Student: How can a binder grip a mostly helical surface where greasy side chains lie among polar and charged ones? That is the problem this site on SDH assembly factor 2 from Panagrolaimomorpha poses for a nanobody.

The target is: MIAMQLRGVVNLTTKLAGRTFSAAGTAGRNNIEEQRSRLLYQSKKRGILENDIIIGGFAEKTLPFLNQEQLDAYDRIINGGHMEWDLFYYVSGKKAAPKDLQDCSVFQIMVQYANEKKQ

The starting nanobody is: QVQLQESGGGLVQPGGSLRLSCAASGFTLDLFSMSWVRQAPGEGREWVSGIRLVDDATDYADSVKGRFTIARDNVKNTLYLLMDSLKSDDTAVYYCAKTPLGLDMSDLSDIASWGQGTQVTVSS

In silico complex, binder last:
């Protein structure tokens, strides 16, 4: 996951998907970009077509602009253990979301994005 | 909950200037773009200018480039439209609007909410 430190090792570009190297760290920039890339991939590969389109589309257009706190919130939304159909119903407004999602500003914008996009 | 309140409209002579304000409350600003949209009498709504609040990227309709300036005050959560060199065909109700981040702020169908509008009249 994370590279915290330099070691004088030849700089291996760590953009390779599936690499197990990671270093948690306060370096910030590398970790946030790795998180964005992971979240974009996960958003496009939800397992139901509706979420691949809605959540994947949202991620493609918005993840580049989210700060670390907002990315962490998004991570919890899409990786927080919700069943895919429940997440679809929450984001599309067909079912009331749990209170913690309702109070999350990133979730709120996902709902608004989905509402305007479906027309 | 979300409230957009325009002000600053009025009667002005051609060549004059006005500053419009939009007070915004009840939402996380950096997750939206904000726009000014106008509607002349008997006409449809026309997007005028917008700003993406996360990075202050601005854009303008060709009809107002060089004459209008969009700006914001992040502390007061206020959007401004500074209008210079006003012409009679700038006469309209001007609306403040917000669009979710990720959607096209110049596409009126992507606008999530609107203010009530403020009248600008440019008359000799």
């Amino acid at each position: 996951m994370i590279a915290m430190q330099l070691r004088g090792v030849v700089n291996l570009t760590t953009k390779l998907a599936g690499r197990t190297f990671s270093a948690a760290g306060t370096a910030g920039r590398n970790n946030i970009e790795e998180q964005r890339s992971r979240l974009l991939y996960q958003s496009k590969k939800r397992g139901i077509l509706e979420n691949d389109i809605i959540i994947g589309g949202f991620a493609e257009k918005t993840l580049p602009f989210l700060n670390q706190e907002q990315l962490d919130a998004y991570d919890r939304i899409i990786n927080g253990g919700h069943m895919e159909w429940d997440l679809f119903y929450y984001v599309s407004g067909k079912k009331a979301a749990p209170k913690d999602l309702q109070d999350c500003s990133v979730f709120q914008i996902m709902v608004q994005y989905a509402n305007e996009k479906k027309q | 909950q979300v409230q957009l309140q325009e002000s600053g409209g009025g009667l002005v002579q051609p060549g004059g200037s006005l500053r419009l304000s939009c007070a915004a409350s009840g939402f996380t600003l950096d997750l939206f773009s904000m726009s000014w949209v106008r509607q002349a009498p008997g006409e449809g709504r026309e997007w005028v200018s917008g700003i993406r609040l996360v990075d202050d990227a601005t854009d303008y309709a060709d009809s107002v480039k060089g004459r209008f300036t969009i700006a914001r005050d992040n502390v007061k959560n206020t959007l401004y439209l500074l209008m210079d060199s006003l012409k009679s065909d700038d006469t309209a109700v001007y609306y403040c609007a917000k669009t979710p981040l990720g959607l096209d702020m110049s596409d009126l169908s992507d606008i999530a909410s609107w203010g009530q509008g403020t009248q600008v009249t440019v008359s000799s």

Tutor: It has to cover nonpolar surface without stranding polar groups away from water or a partner. Every structure and binding effect here is computed, not measured. Numbering runs sequentially along each chain, without an antibody scheme. Each mutant is compared with the template, the best design so far, and every swap is in the nanobody.

Student: Binder Leu103, in the CDR3 loop, rests against target Tyr113 and Glu116. Would p.Leu103Val count as affinity maturation?

Tutor: No, it sharply erodes predicted affinity, and the mutant has no reliable modelled pose. Valine is shorter and branches closer to the backbone, so it probably cannot fill leucine's place.

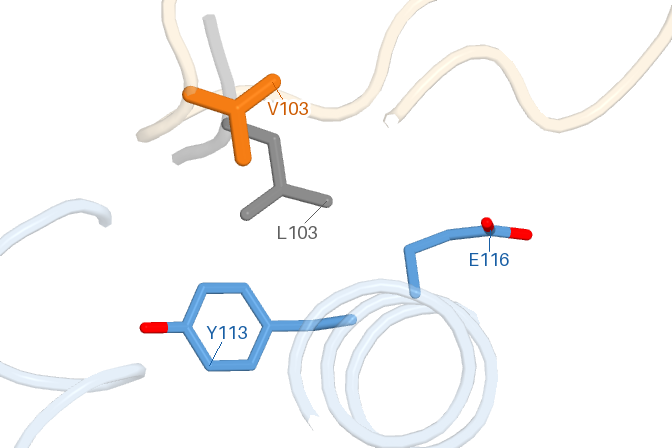
The p.Leu103Val mutant is overlaid on the template's pose near target Tyr113 and Glu116, with the old side chain gray, the new one orange and target residues blue. In every panel, a dashed line is a polar contact in that particular model; the text goes by what most predictions agree on, which may be fewer bonds.

Student: Gly102 in CDR3 only grazes target Lys61 and Thr62. What does p.Gly102Glu do to affinity?

Tutor: It greatly reduces predicted affinity, leaving no trustworthy complex. A nearby lysine makes glutamate tempting, but there may be no room for it, or the loop may need glycine's backbone freedom.

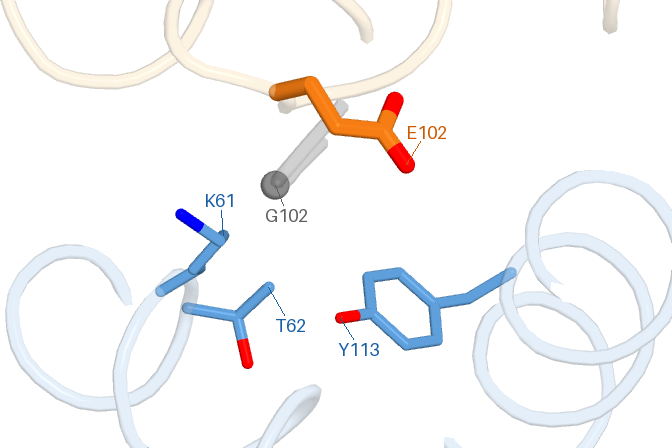
The p.Gly102Glu mutant is overlaid on the template's pose beside target Lys61, Thr62 and Tyr113.

Student: Val54 in CDR2 touches target Phe65. Does p.Val54Trp raise, lower or preserve binding?

Tutor: It lowers computed binding severely, and the nanobody's placement becomes uncertain. Tryptophan's double ring is probably too bulky for a spot that holds valine.

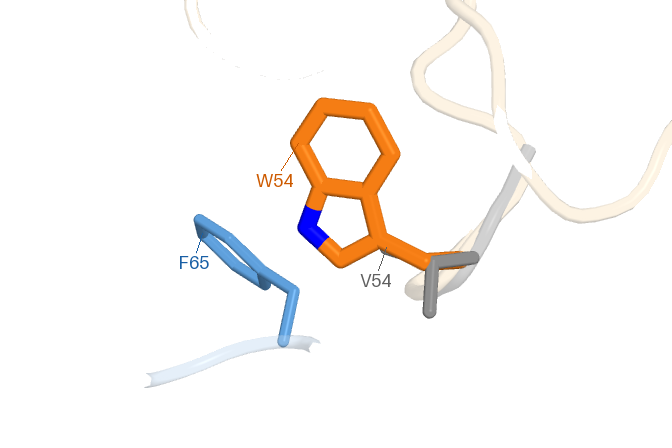
The p.Val54Trp mutant is laid onto the template's pose at target Phe65.

Student: In CDR3, Leu101 lies against target Thr62 and Phe65, while binder Ser109 just brushes target Glu116. How does p.Leu101Ile + p.Ser109His look for binding?

Tutor: Promising: predicted binding improves, and this becomes the template. Binder Ile101 keeps the contact with target Phe65 and makes a backbone hydrogen bond to target Thr62. Binder His109 leans on target Gln119 and hydrogen-bonds to its backbone, while binder Pro100 loses its packing against target Ile109. The new hydrogen bonds may outweigh that loss, but neither swap can take the credit alone.

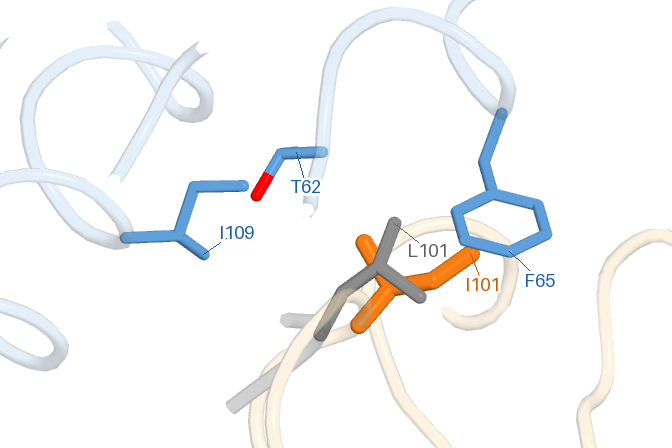
The p.Leu101Ile swap is shown with target Thr62, Phe65 and Ile109.

Student: Phe32 in CDR1 now sits against target Ile109 and Gln112. Is binding gained or reduced with p.Phe32Tyr?

Tutor: Gained, by prediction, so the swap joins the template. The ring keeps both contacts and adds a hydrogen bond to target Gln112. Tyrosine likely suits this mixed spot by offering a nonpolar face to the isoleucine and a hydroxyl to the glutamine.

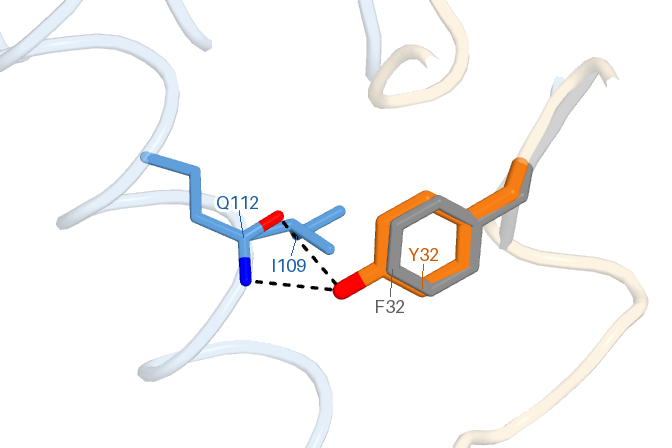
The p.Phe32Tyr swap is shown with target Ile109 and Gln112.

Student: Binder Leu103 still meets target Tyr113 and Glu116. Does p.Leu103Phe strengthen the nanobody's hold?

Tutor: No, modelled binding gets much weaker. The phenylalanine touches target Lys61 and Tyr113 but no longer Glu116. Since the smaller valine also fares badly, this position seems to need leucine's shape as well as its greasiness.

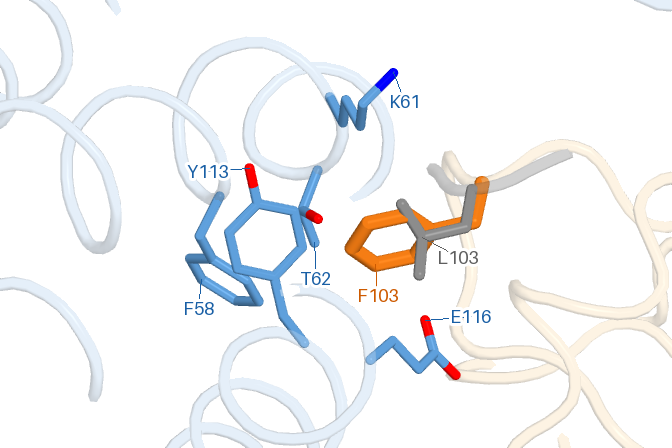
For p.Leu103Phe, the template is laid onto the mutant's pose near target Phe58, Lys61, Tyr113 and Glu116.

Student: Leu31 in CDR1 nestles against target Gln70, Ser105 and Ile109. Would p.Leu31Met be an affinity-maturing change?

Tutor: No, it heavily erodes computed affinity. Methionine keeps those neighbours and also reaches target Leu66 and Val106, so the contacts do not explain the loss. One possibility is the cost of holding a more flexible side chain still.

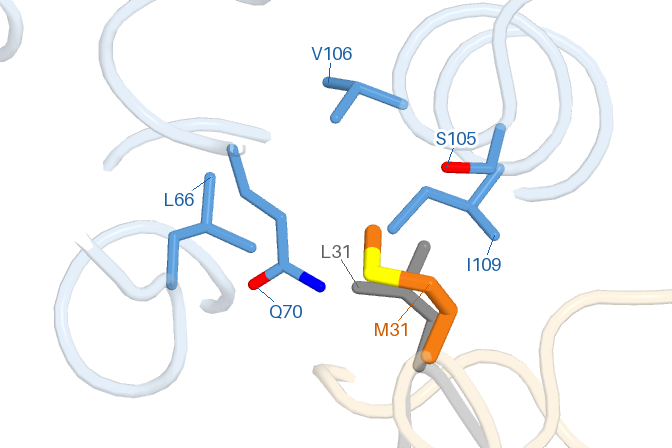
The p.Leu31Met swap is shown among target Leu66, Gln70, Ser105, Val106 and Ile109.

Student: With that same leucine against target Gln70, Ser105 and Ile109, what does p.Leu31Phe do to affinity?

Tutor: It reduces predicted affinity steeply, and no dependable pose emerges. A rigid ring may not fit there. Taken with methionine, this suggests a preference for leucine's compact, branched shape.

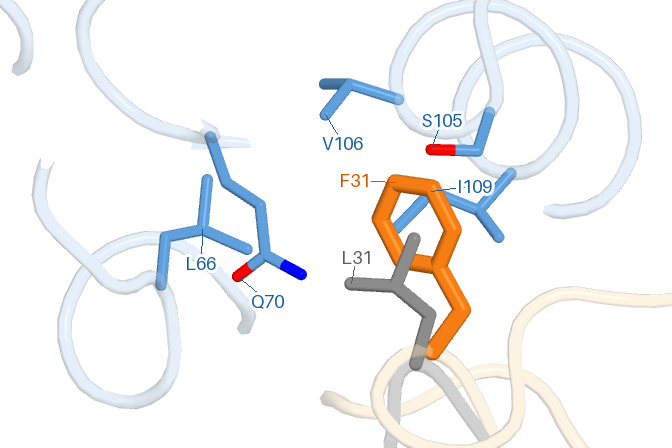
The p.Leu31Phe mutant is overlaid on the template's pose among target Leu66, Gln70, Ser105, Val106 and Ile109.

Student: Binder Ile101 presses on target Phe65. Tell me whether p.Ile101Asp raises, lowers or preserves binding.

Tutor: It lowers expected binding drastically, with no credible arrangement of the two chains. Aspartate probably gives up water only to face an aromatic ring that cannot satisfy its charge.

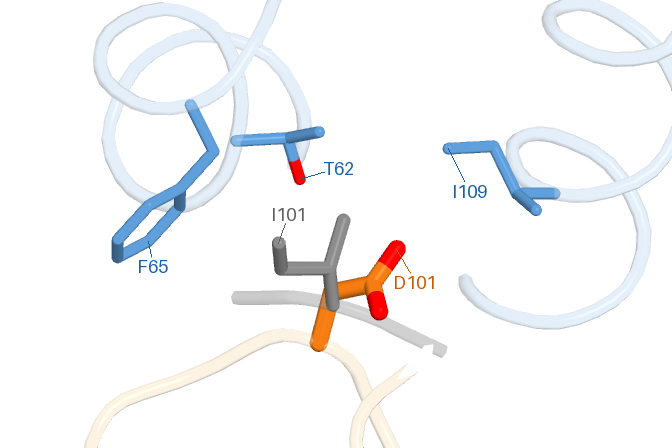
The p.Ile101Asp mutant is laid onto the template's pose beside target Thr62, Phe65 and Ile109.

Student: Asp30 in CDR1 hydrogen-bonds to target Gln70, and Ile111 in CDR3 hardly reaches target Glu116. How does p.Asp30Leu + p.Ile111Arg look?

Tutor: Poor; predicted binding deteriorates greatly, and the complex cannot be modelled with confidence. Leucine's side chain cannot make aspartate's hydrogen bond, and arginine might disturb CDR3. Either or both could be responsible.

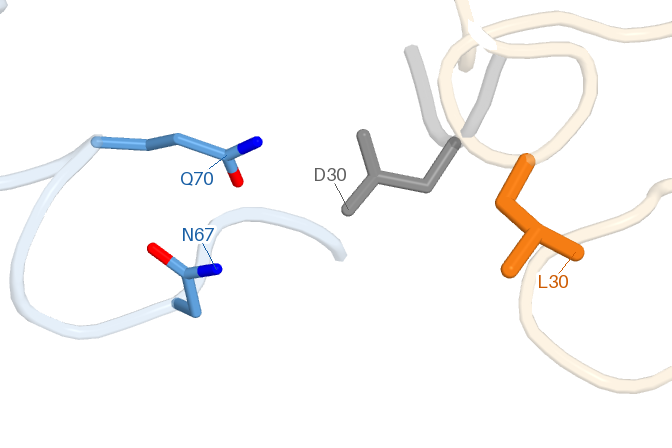
The p.Asp30Leu swap is overlaid on the template's pose near target Asn67 and Gln70.

Student: Given how lightly binder Ile111 touches target Glu116, is binding gained or reduced with p.Ile111Phe alone?

Tutor: Reduced, in the prediction, so isoleucine stays. Phenylalanine makes the same faint contact, which leaves the loss unexplained. Perhaps this position helps support the loop's shape.

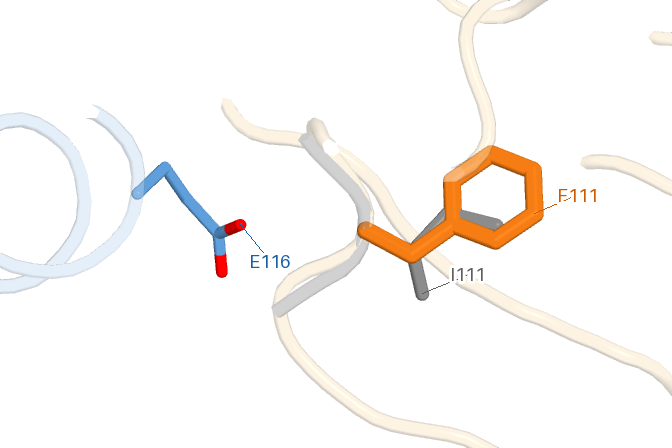
The p.Ile111Phe swap is shown beside target Glu116.

Student: Binder Gly102 still skims target Lys61 and Thr62. Does p.Gly102Glu strengthen the hold of the current template?

Tutor: No, computed binding again gets far weaker, without a reliable pose. The same result in two backgrounds supports the idea that this position needs glycine's smallness or flexibility.

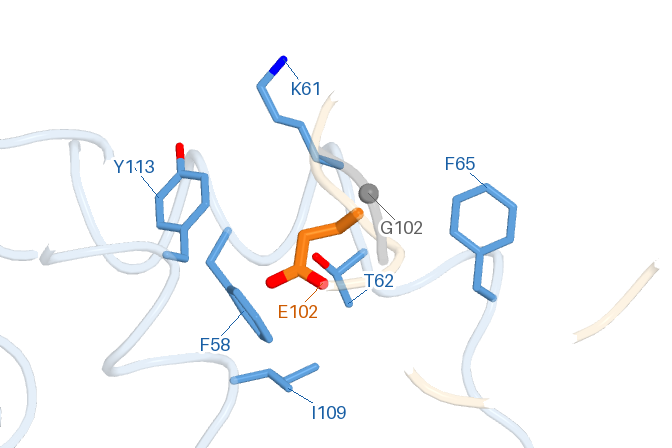
The p.Gly102Glu mutant is overlaid on the current template's pose among target Phe58, Lys61, Thr62, Phe65, Ile109 and Tyr113.

Student: Pro100 in CDR3 makes only glancing contact with target Ile109 and Gln112. Would p.Pro100Ile mature affinity?

Tutor: Yes, predicted affinity rises, and this mutant becomes the template. Binder Ile100 settles against target Ile109, Gln112 and Tyr113, probably filling space that proline leaves open. Its neighbours adjust too: binder Leu103 trades target Glu116 for Lys61, and binder Asp110 comes close to target Glu116, a potentially repulsive pairing.

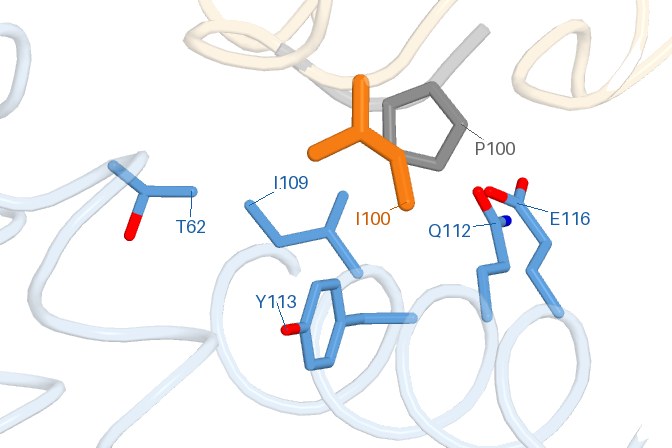
The p.Pro100Ile swap is shown with target Thr62, Ile109, Gln112, Tyr113 and Glu116.

Student: Arg52 in CDR2 lies against target Phe65, and binder Ile100 covers target Ile109, Gln112 and Tyr113. What does p.Arg52Met + p.Ile100Asp do to affinity?

Tutor: It cuts modelled affinity sharply, and no convincing complex remains. Placing aspartate's charge against a largely nonpolar patch is a plausible cause, but its effect cannot be separated from that of losing the arginine.

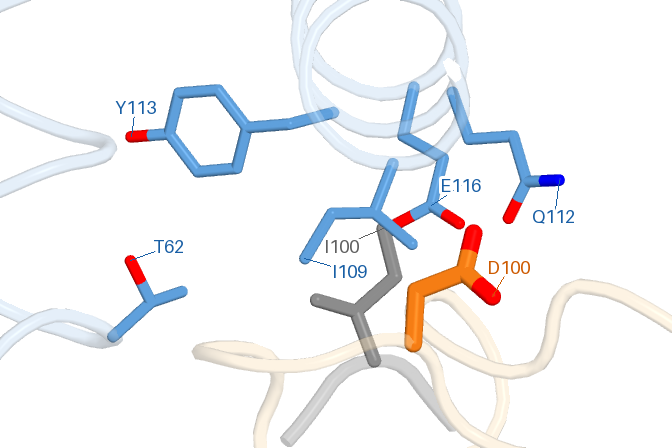
The p.Ile100Asp swap is overlaid on the template's pose near target Ile109, Gln112, Tyr113 and Glu116.

Student: Starting again from binder Ile100 on target Ile109, Gln112 and Tyr113, does p.Ile100Leu raise, lower or preserve binding?

Tutor: It lowers predicted binding by a wide margin, although leucine touches the same residues. Elsewhere, binder Leu31 loses target Gln70, and binder Asp110 moves away from target Glu116. These shifts do not readily explain so large a drop. Isoleucine's branch next to the backbone may set the loop in a way that leucine cannot.

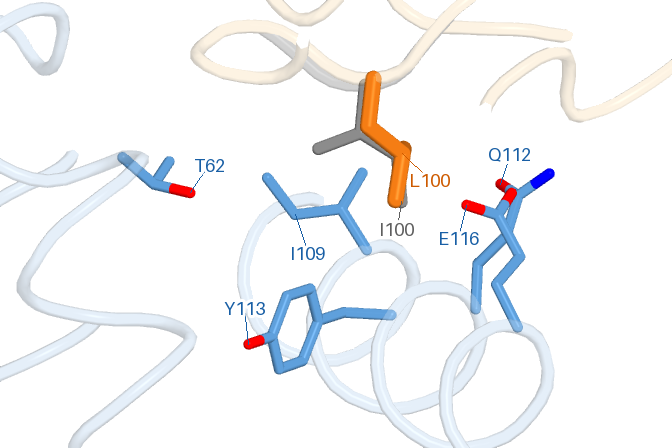
The p.Ile100Leu swap is shown with target Thr62, Ile109, Gln112, Tyr113 and Glu116.

Student: Which design ranks highest in the series?

Tutor: The one carrying p.Phe32Tyr + p.Pro100Ile + p.Leu101Ile + p.Ser109His. Its predicted binding is far better than the starting nanobody's, and its interface is modelled with confidence.

Its sequence is: QVQLQESGGGLVQPGGSLRLSCAASGFTLDLYSMSWVRQAPGEGREWVSGIRLVDDATDYADSVKGRFTIARDNVKNTLYLLMDSLKSDDTAVYYCAKTIIGLDMSDLHDIASWGQGTQVTVSS

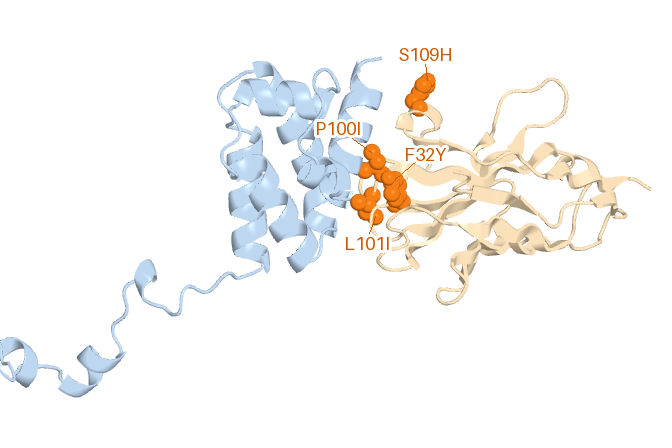
The whole final complex shows the target in pale blue and the nanobody in pale orange, with side chains that differ from the start as orange spheres.

Student: So what does this target want from a binder?

Tutor: The predictions favor closely fitted aliphatic side chains at the core. Binder Leu31 and Ile100 cover target Ile109, binder Ile100 and Leu103 meet target Tyr113, and binder Ile101 joins binder Arg52 against target Phe65. The isoleucine at binder position 101 is favored only as part of a pair with His109, which is not among the final design's main contacts.

Around that core, the favored design supplies polar partners. Binder Tyr32 hydrogen-bonds to target Gln112, and binder Asp30 to target Gln70. Binder Thr28 rests on target Ser105, and binder Asp110 forms a salt bridge with target Lys117 despite the nearby target Glu116. Of these, only the tyrosine's benefit is isolated by a single swap.

On the binder, the predictions favor keeping Gly102 and Ile111, and avoiding aromatic replacements at positions 31, 54, 103 and 111. They disfavor acidic side chains at 101 and 102, and probably at 100. Even conservative swaps at 31, 100 and 103 carry large predicted costs, so the shape of a greasy side chain appears to matter as much as its chemistry.